A tyrosine sits on a strand in the middle of this binding site, with a phenylalanine and a valine on one side of it and a loop proline on the other. The site belongs to a cupin domain-containing protein from Synergistota. Every structure and change in binding described here is a computer prediction rather than an experimental observation.

The target sequence is: MEQGIVVKNTAELEHSTVGDLCSLAEVLHPKNEKLPFCGFSLSHAEILPHGCTIPHRMMKSSEVYWVIEGSGTLFINGTPVALKKGIAVMVPPSAEQYAVNDSDKILEFLCIVSPPWDKSDEEII

The starting design is a 66-residue minibinder: NEEEEMTEEEAEEVIKQMRSLAKLIKKHKKEIKENPGENSELHKKAIKVLKRQFMRLLKKLIAYFQ

Here is the predicted structure of the unmutated complex.
């Protein structure tokens, strides 16, 4: 019986630039790991000082931001939500969203997207 | 080169992103003007970051056309 155990070390993952000062690595995605029981994808993101993510919306998926380190602001349909270590924020489908790092330290967070992230679901605003 | 072909497509995406940033900056400025108070500083900080991003994208675009 196969258990579907997957272990990932983010320090070993390749991060891709998302915008000029933001990077992201996909940690877990059921398509890559063949996990049919997994209803979400997990990514690791970093925003360098004074950077921001690209404004976007996920048309069908919800997205959770879970802050590991640093501080910033997540704007959801224009409403600011303060980010700091330990804060988790649920963003509903179709909401415009982007995160801003106005500090001199890296803002590090995880993103959980359910259903799993799909490029066809993402709309750049 | 394949990267140069993708660079043209990337340039079009950069222009789209810059347009989006400009609209967002205008929205933050409008919010500050219409609802001065507790959130104004957050909007001002966002504007500063968005303007820096806009300028970084503009530099990329200038380099592409040189």
């Amino acid at each position: 019986m196969e258990q579907g155990i997957v272990v990932k070390n983010t320090a070993e993952l390749e991060h891709s630039t998302v915008g000029d000062l933001c990077s992201l690595a996909e940690v877990l995605h059921p398509k890559n790991e063949k996990l049919p029981f997994c209803g979400f994808s997990l990514s690791h993101a970093e925003i360098l000082p004074h950077g921001c993510t690209i404004p976007h919306r996920m048309m069908k998926s919800s997205e959770v931001y879970w802050v590991i380190e640093g501080s910033g602001t997540l704007f959801i349909n224009g409403t600011p939500v303060a980010l700091k270590k330990g804060i988790a924020v649920m963003v509903p489908p179709s909401a415009e969203q982007y995160a801003v790092n106005d500090s001199d330290k890296i803002l590090e967070f995880l993103c959980i997207v359910s259903p799993p992230w799909d490029k066809s679901d993402e709309e750049i605003i | 080169n394949e990267e140069e072909e993708m660079t043209e497509e990337e340039a079009e995406e950069v222009i789209k992103q810059m347009r989006s940033l400009a609209k967002l900056i205008k929205k933050h400025k409008k919010e500050i003007k219409e609802n001065p108070g507790e959130n104004s500083e957050l909007h001002k900080k966002a504007i500063k970051v968005l303007k820096r991003q806009f300028m970084r994208l503009l530099k990329k675009l200038i380099a592409y056309f040189q």

Two binder helices meet the target. On the first, Leu24 rests against the target's Pro55 and Tyr98, His28 hydrogen-bonds to that tyrosine, and Lys27 pairs with the target's Glu96. On the second, Ala46 touches the target's Phe75, Val49 nestles among its His50, Gly51, Cys52, Val100 and Asp102, and Arg56 pairs with its Asp20. Each candidate alters the baseline, meaning the best binder design so far, and is compared with it.

The first candidate has leucine in place of Ala46, and it underperforms badly in silico. Alanine's methyl group lies against the target's Phe75, whereas with leucine the binder cannot be placed reliably. There is probably too little room for the larger side chain, and alanine stays.

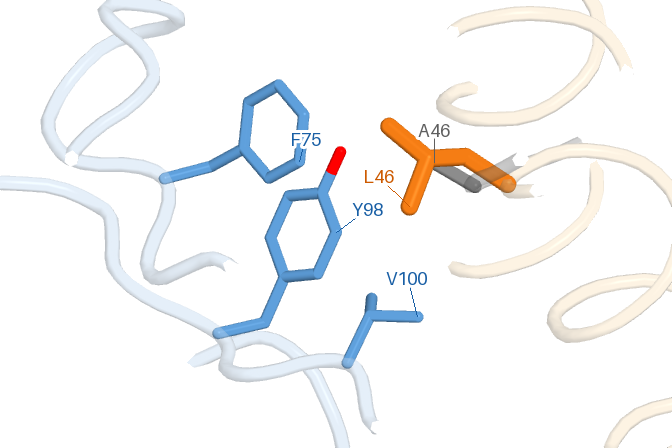
Leucine (orange) in place of Ala46 (gray), with the target's Phe75, Tyr98 and Val100 in blue. Throughout, dashed lines are the polar contacts of just the one model drawn; the text follows the consensus of the predictions, so the two can differ.

With isoleucine in place of Gln17, the design is expected to be a much stronger binder. The glutamine, on the first helix, has no lasting partner, but isoleucine settles against the target's Ile54. Nearby, binder Lys16 and Leu21 reach the target's Ile124 and Pro55, although binder Lys45 loses its salt bridge to Asp102 on the target. Covering a hydrophobic loop residue with a matching side chain likely explains the gain. This becomes the baseline.

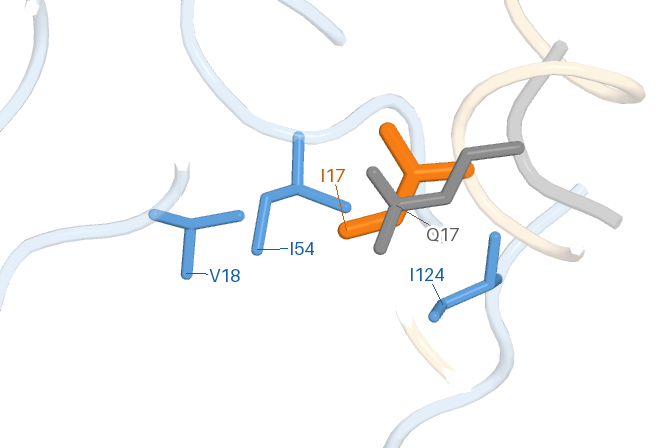
Isoleucine in place of Gln17, near the target's Val18, Ile54 and Ile124.

Glycine in place of Lys45, together with phenylalanine in place of Leu50, outperforms the baseline in silico. On the second helix, glycine gives up most of lysine's contact with the target's Asp102. Leucine touches only the target's Cys52, while the ring extends to Tyr98 and Val100 as well. Fuller hydrophobic packing is a plausible cause, though neither substitution is tested alone. Both are carried forward.

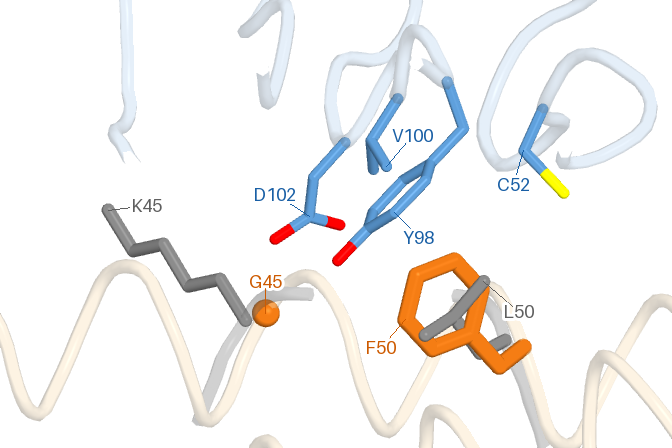
Phenylalanine in place of Leu50 and glycine in place of Lys45, with the target's Cys52, Tyr98, Val100 and Asp102.

Tyrosine in place of Arg52 leaves predicted binding about the same. Either side chain lies against the target's His50, which suggests that this contact does not need a positive charge. Added contacts from binder Ile17 and Asn39 bring no clear benefit, so arginine remains.

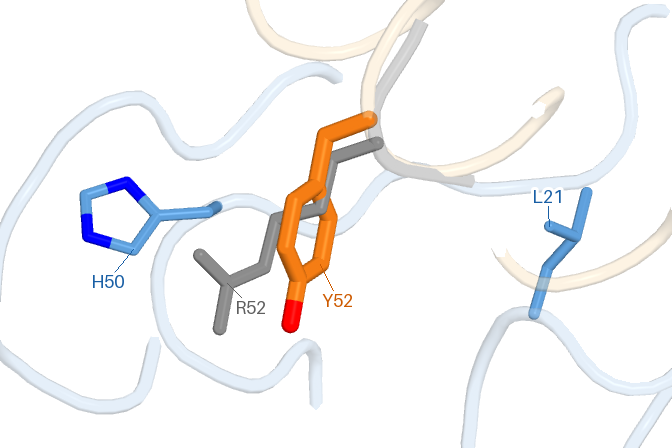
Tyrosine in place of Arg52, beside the target's Leu21 and His50.

Next come aspartate in place of Leu21, valine in place of Asn39 and phenylalanine in place of Val49, and a far weaker binder is expected. In the baseline, the leucine touches the target's Pro55, the asparagine grazes its Pro80, and the valine fits between its Gly51 and Val100. The candidate has no dependable bound arrangement. Crowding by the ring or a charge beside the proline could be responsible, but their effects cannot be separated.

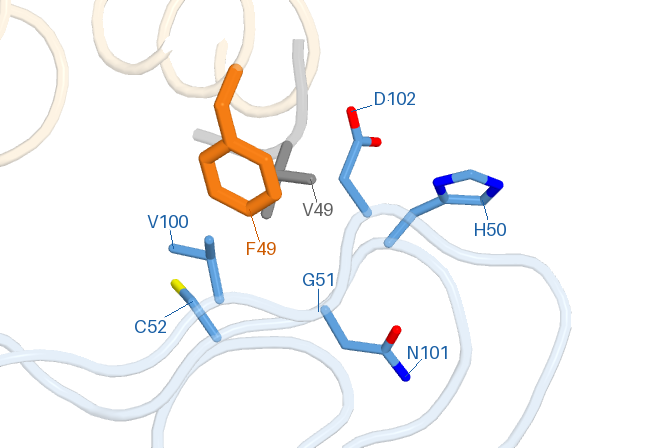
Phenylalanine in place of Val49, among the target's His50, Gly51, Cys52, Val100 and Asp102.

A candidate with phenylalanine in place of Arg52 roughly matches the baseline in silico. Like tyrosine, it preserves the contact with the target's His50. With or without a hydroxyl, a ring seems to offer nothing beyond what arginine's long chain supplies, and it is not adopted.

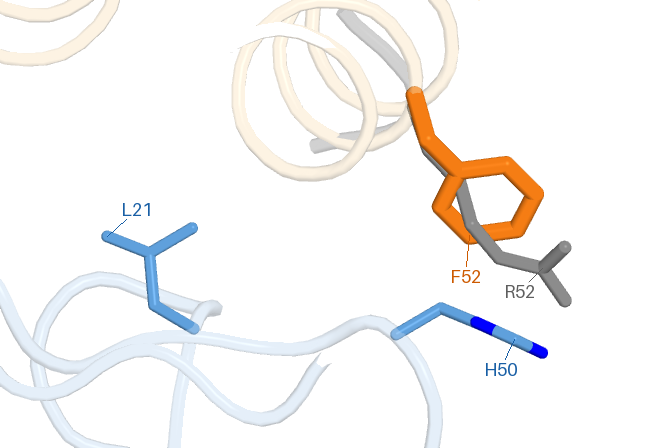
Phenylalanine in place of Arg52, beside the target's Leu21 and His50.

Combining methionine in place of Lys16, asparagine in place of His28 and proline in place of Arg56 gives a design that underperforms severely in silico. Methionine still touches the target's Ile124. Asparagine keeps the hydrogen bond to the target's Tyr98 but loses histidine's packing against that ring and Phe75. Proline forfeits the salt bridge to the target's Asp20 and, lacking a backbone NH, may also distort the second helix. Any of these losses could contribute.

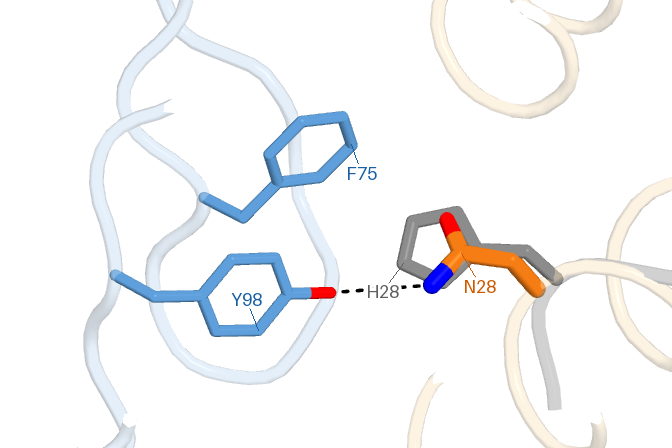
Asparagine in place of His28, with the target's Phe75 and Tyr98.

Little change in binding is expected from phenylalanine in place of Leu24 plus arginine in place of His43. The ring retains leucine's contacts with the target's Pro55 and Tyr98 and adds Glu96 and Ile125. Arginine trades a faint touch on the target's Phe75 for a hydrogen bond to its Gly78 backbone. However, binder Leu21 and Phe50 part from the target's Pro55 and Val100, respectively, so gains and losses may cancel. The baseline stands.

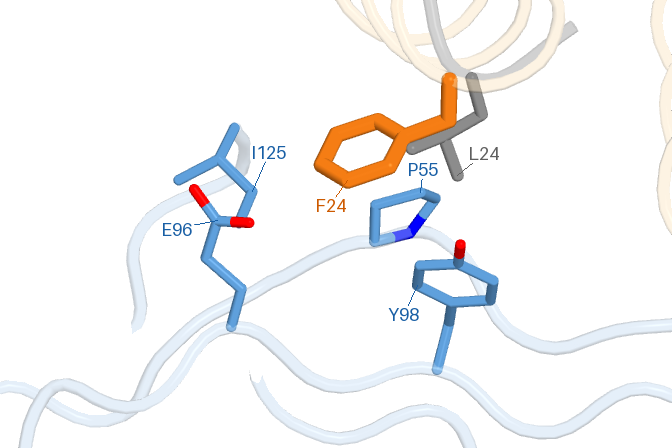
Phenylalanine in place of Leu24, with the target's Pro55, Glu96, Tyr98 and Ile125.

Arginine in place of Leu42, valine in place of Ala46 and isoleucine in place of Lys48 together make for a much weaker predicted binder. Positions 42 and 46 keep their partners around the target's Phe75, while the target's Asp102 loses contact with binder positions 48 and 49. These modest shifts hardly explain so large a drop. Valine may crowd the spot where leucine also fared badly, and arginine brings a charge to a largely nonpolar patch.

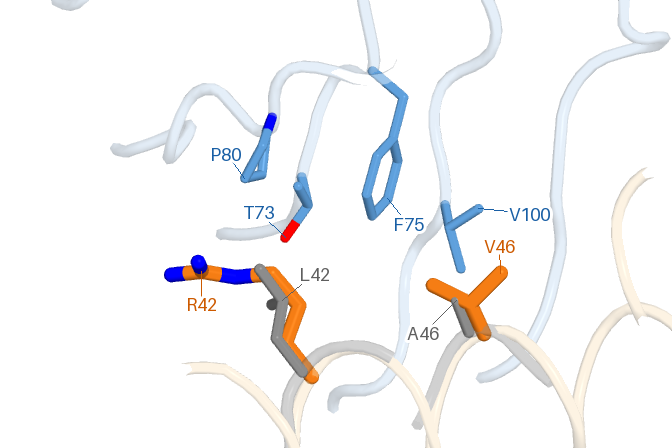
Arginine in place of Leu42 and valine in place of Ala46, with the target's Thr73, Phe75, Pro80 and Val100.

A candidate carrying lysine in place of Glu2, tryptophan in place of Leu24 and asparagine in place of Gly45 underperforms in silico. Position 2 lies in a loop and engages nothing on the target either way. Tryptophan spreads further than leucine and hydrogen-bonds to the target's Ile125 backbone, while asparagine bonds to its Asp102. Yet binder Ala46 and Phe50 both lose the target's Val100, suggesting that new polar contacts do not repay disturbed central packing.

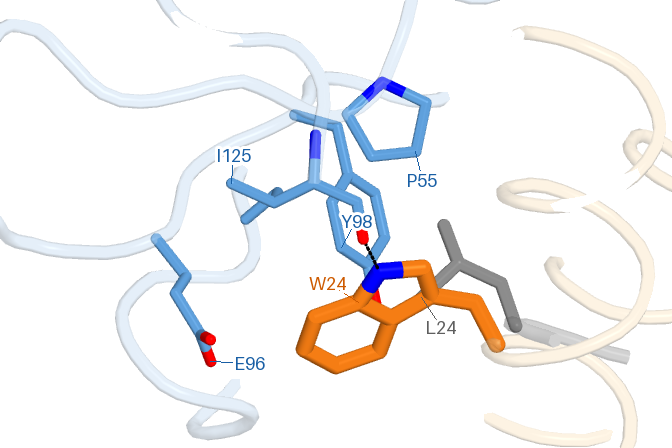
Tryptophan in place of Leu24, with the target's Pro55, Glu96, Tyr98 and Ile125.

Lysine in place of Leu57 performs on a par with the baseline in silico. Leucine has no regular partner, whereas lysine reaches from the second helix to the target's Leu21 and hydrogen-bonds to its Gly19 backbone. The cost of ordering a flexible side chain may offset this, and leucine is retained.

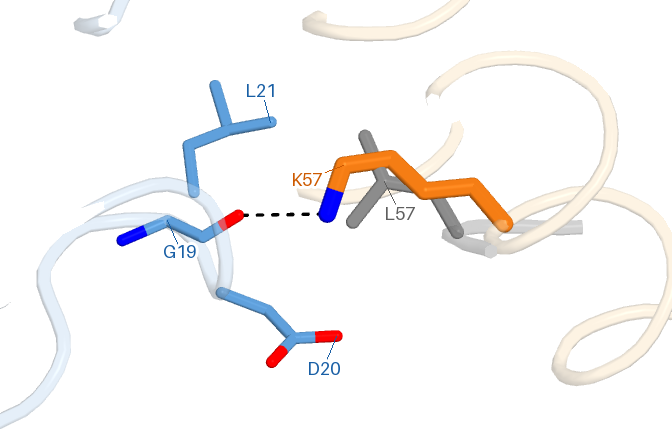
Lysine in place of Leu57, near the target's Gly19, Asp20 and Leu21.

With tryptophan in place of His28, the binder is expected to be about as strong as before. Tryptophan preserves the packing against the target's Phe75 and the hydrogen bond to Tyr98, while exchanging packing on that tyrosine for the target's Gly78. Either nitrogen-bearing ring appears able to do the job, and histidine stays.

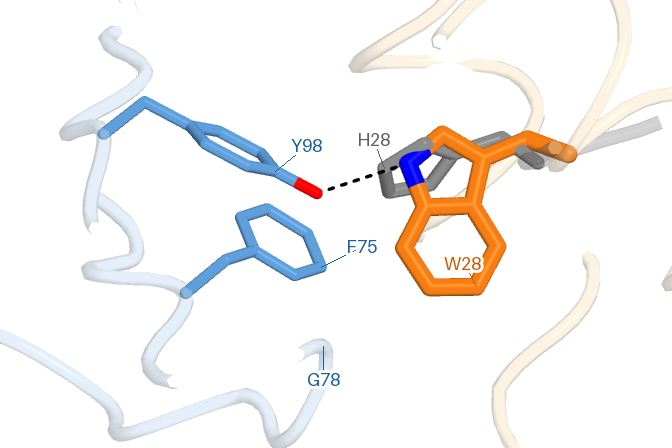
Tryptophan in place of His28, with the target's Phe75, Gly78 and Tyr98.

Histidine in place of Val49 underperforms by a wide margin in silico. Valine contacts the target's strand from His50 to Cys52 along with Val100 and Asp102, but with histidine no convincing complex emerges. Because this substitution comes alone, it shows that position 49 is sensitive, presumably because a larger, more polar ring fits poorly there.

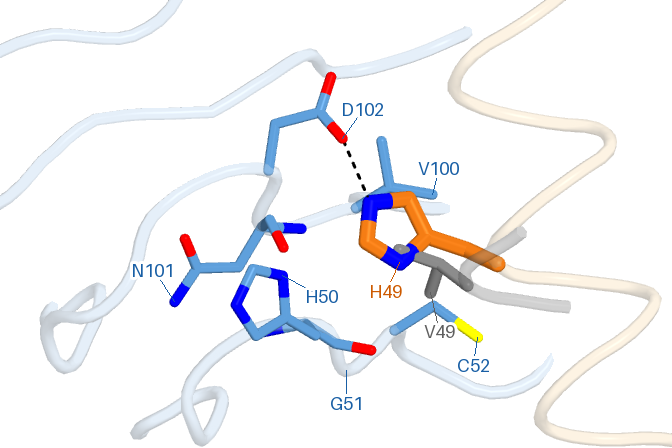
Histidine in place of Val49, among the target's His50, Gly51, Cys52, Val100 and Asp102.

Isoleucine in place of Ser20, threonine in place of Leu42 and glutamate in place of Lys51 are together expected to give a stronger binder. Isoleucine exchanges serine's hydrogen bond to the target's Ile125 backbone for nonpolar contact with its Pro55. Threonine holds the target's Thr73 and Phe75 but leaves Pro80 to binder Asn39, and position 51 makes no steady contact before or after. Binder Gln53 and Arg56 also gain hydrogen bonds to the target's backbone at His50 and Gly19. The helices may simply sit better, though no single substitution can be credited. All three enter the baseline.

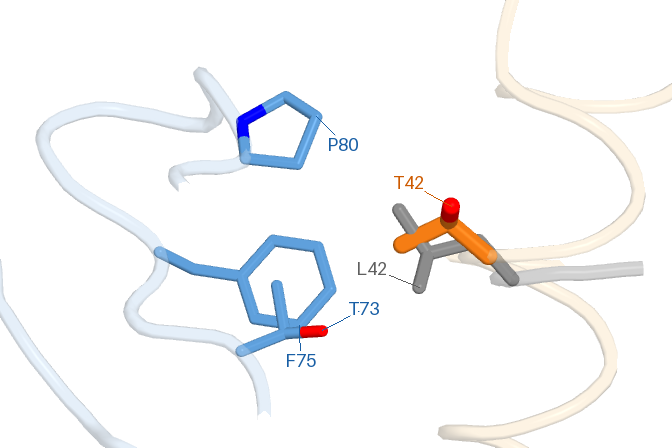
Threonine in place of Leu42, with the target's Thr73, Phe75 and Pro80.

Leucine in place of Ile32, serine in place of Gly45 and tyrosine in place of Arg52 make little difference in silico. Position 32 stays off the interface, and tyrosine again lies against the target's His50. Serine hydrogen-bonds to the target's Asp102, which also gains a salt bridge from binder Lys48. Water may compete too well for this loop aspartate for such bonds to pay, and none of the substitutions is kept.

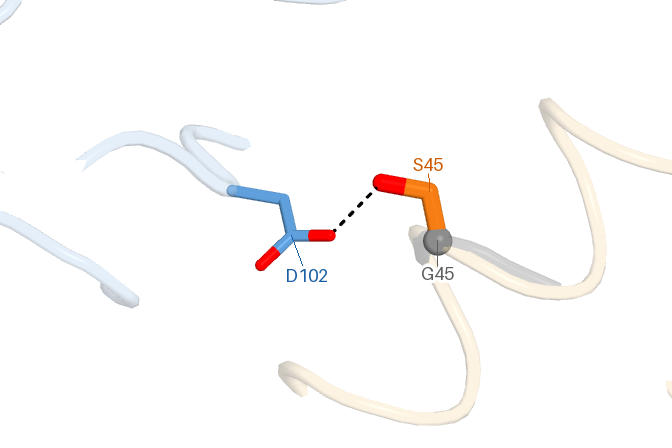
Serine in place of Gly45, beside the target's Asp102.

Putting arginine in place of Lys23 leaves the expected strength essentially unchanged. Lysine has no steady partner, while arginine forms a salt bridge with the target's Glu96, leans on its Ile125 and bonds to that residue's backbone. The contacts alone would suggest a gain and do not explain the tie. Lysine remains.

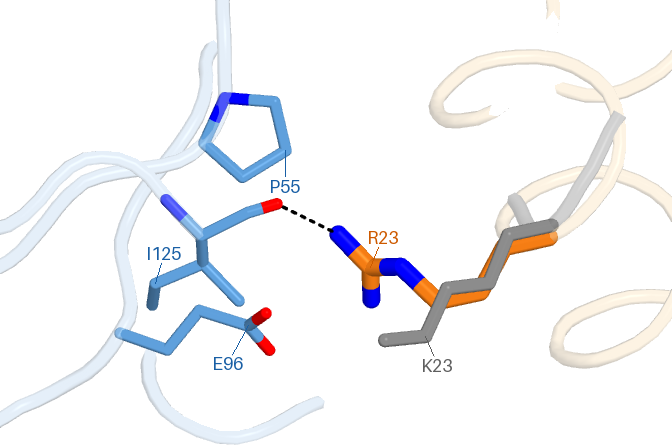
Arginine in place of Lys23, near the target's Pro55, Glu96 and Ile125.

With asparagine in place of Gly45, leucine in place of Val49 and glutamine in place of Arg56, the candidate greatly underperforms in silico. Asparagine, like glycine, only brushes the target's Asp102. Leucine picks up the target's Cys52 but loses Asp102, and glutamine keeps neither of arginine's links to the target's Gly19 and Asp20. Binder Ile17 also comes away from the target's Ile54. Extra bulk at position 49 and the lost charge pair are both plausible causes.

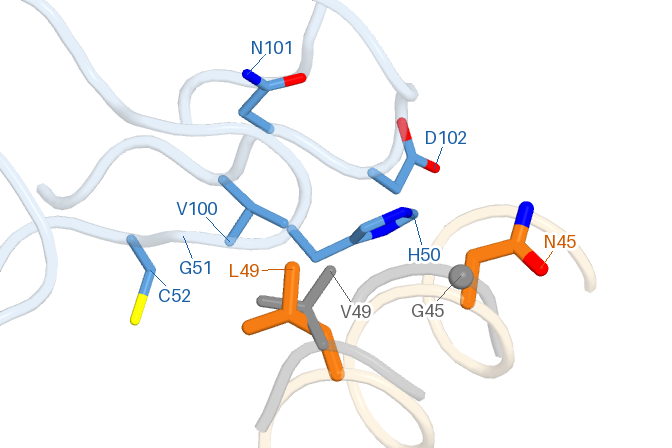
Leucine in place of Val49 and asparagine in place of Gly45, with the target's His50, Cys52, Val100 and Asp102.

Tyrosine in place of His43, alanine in place of Gly45 and serine in place of Lys60 come out about level with the baseline in silico. Where histidine scarcely reaches the target, tyrosine covers its Phe75 and Pro80 and bonds to its Gly78 backbone. Alanine meets the target's Asp102, but serine drops lysine's salt bridge to its Asp20. These effects may balance, and the baseline is unchanged.

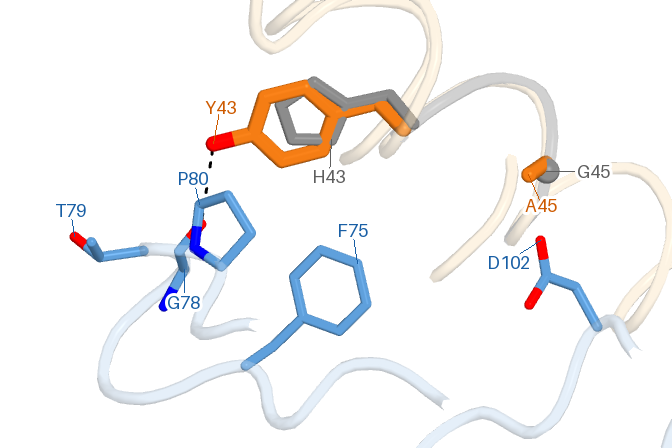
Tyrosine in place of His43 and alanine in place of Gly45, with the target's Phe75, Gly78, Pro80 and Asp102.

A design with histidine in place of Thr42, asparagine in place of Phe50 and alanine in place of Arg56 is expected to be a far weaker binder. In the baseline, threonine touches the target's Thr73 and Phe75, phenylalanine spans its Cys52, Tyr98 and Val100, and arginine holds its Gly19 and Asp20. The candidate finds no trustworthy placement, perhaps because it removes central packing and a salt bridge at once.

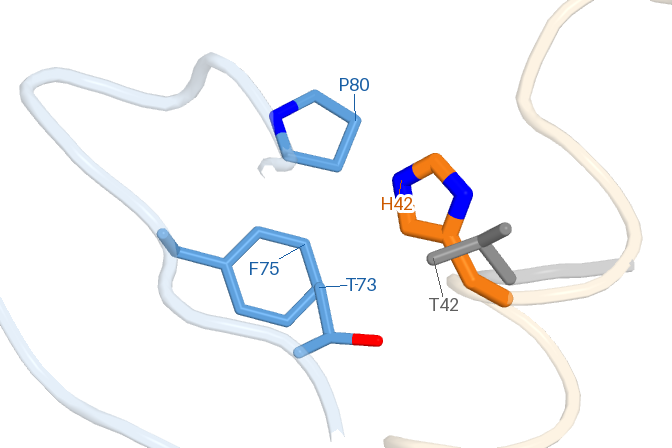
Histidine in place of Thr42, overlaid on the baseline's pose, with the target's Thr73, Phe75 and Pro80.

The best design overall carries Ile17, Ile20, Thr42, Gly45, Phe50 and Glu51, and it is expected to be a much stronger binder than the starting design, with a confidently predicted interface.

Its sequence is: NEEEEMTEEEAEEVIKIMRILAKLIKKHKKEIKENPGENSETHKGAIKVFERQFMRLLKKLIAYFQ

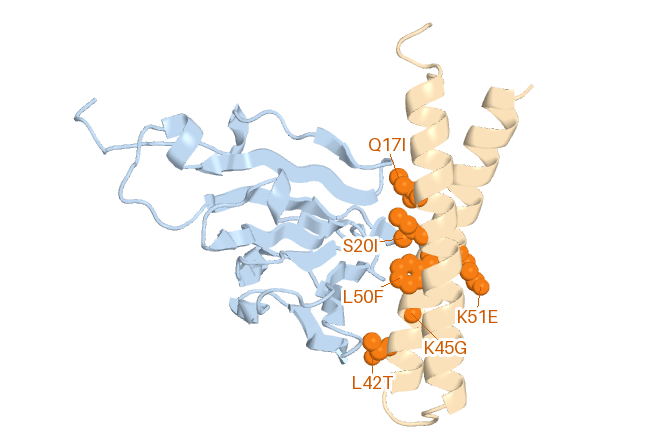
The whole final complex, with the target in pale blue, the binder in pale orange and the side chains that differ from the start as orange spheres.

Against this target, the predictions favor closely fitted hydrophobic packing from both helices. On the first, the clearest gain comes from isoleucine at position 17, facing the target's Ile54. Nonpolar side chains at binder positions 20 and 24 cover the target's Pro55, and a hydrogen-bonding ring at 28 suits its Phe75 and Tyr98. On the second helix, the favored pattern is a small alanine at 46, a compact valine at 49 and a phenylalanine at 50 spanning the target's Cys52, Tyr98 and Val100. Arginine at 56, paired with the target's Asp20, looks worth preserving, although the evidence for binder positions 20, 50 and 56 comes only from combined substitutions.

Binder position 52 accepts arginine or an aromatic ring, and candidates that add hydrogen bonds from positions 23, 43, 45 or 57 show no predicted advantage. The changes to avoid, by these predictions, are added bulk at 46 or 49, removal of the arginine at 56, and new peripheral contacts that come at the expense of packing against the target's Val100.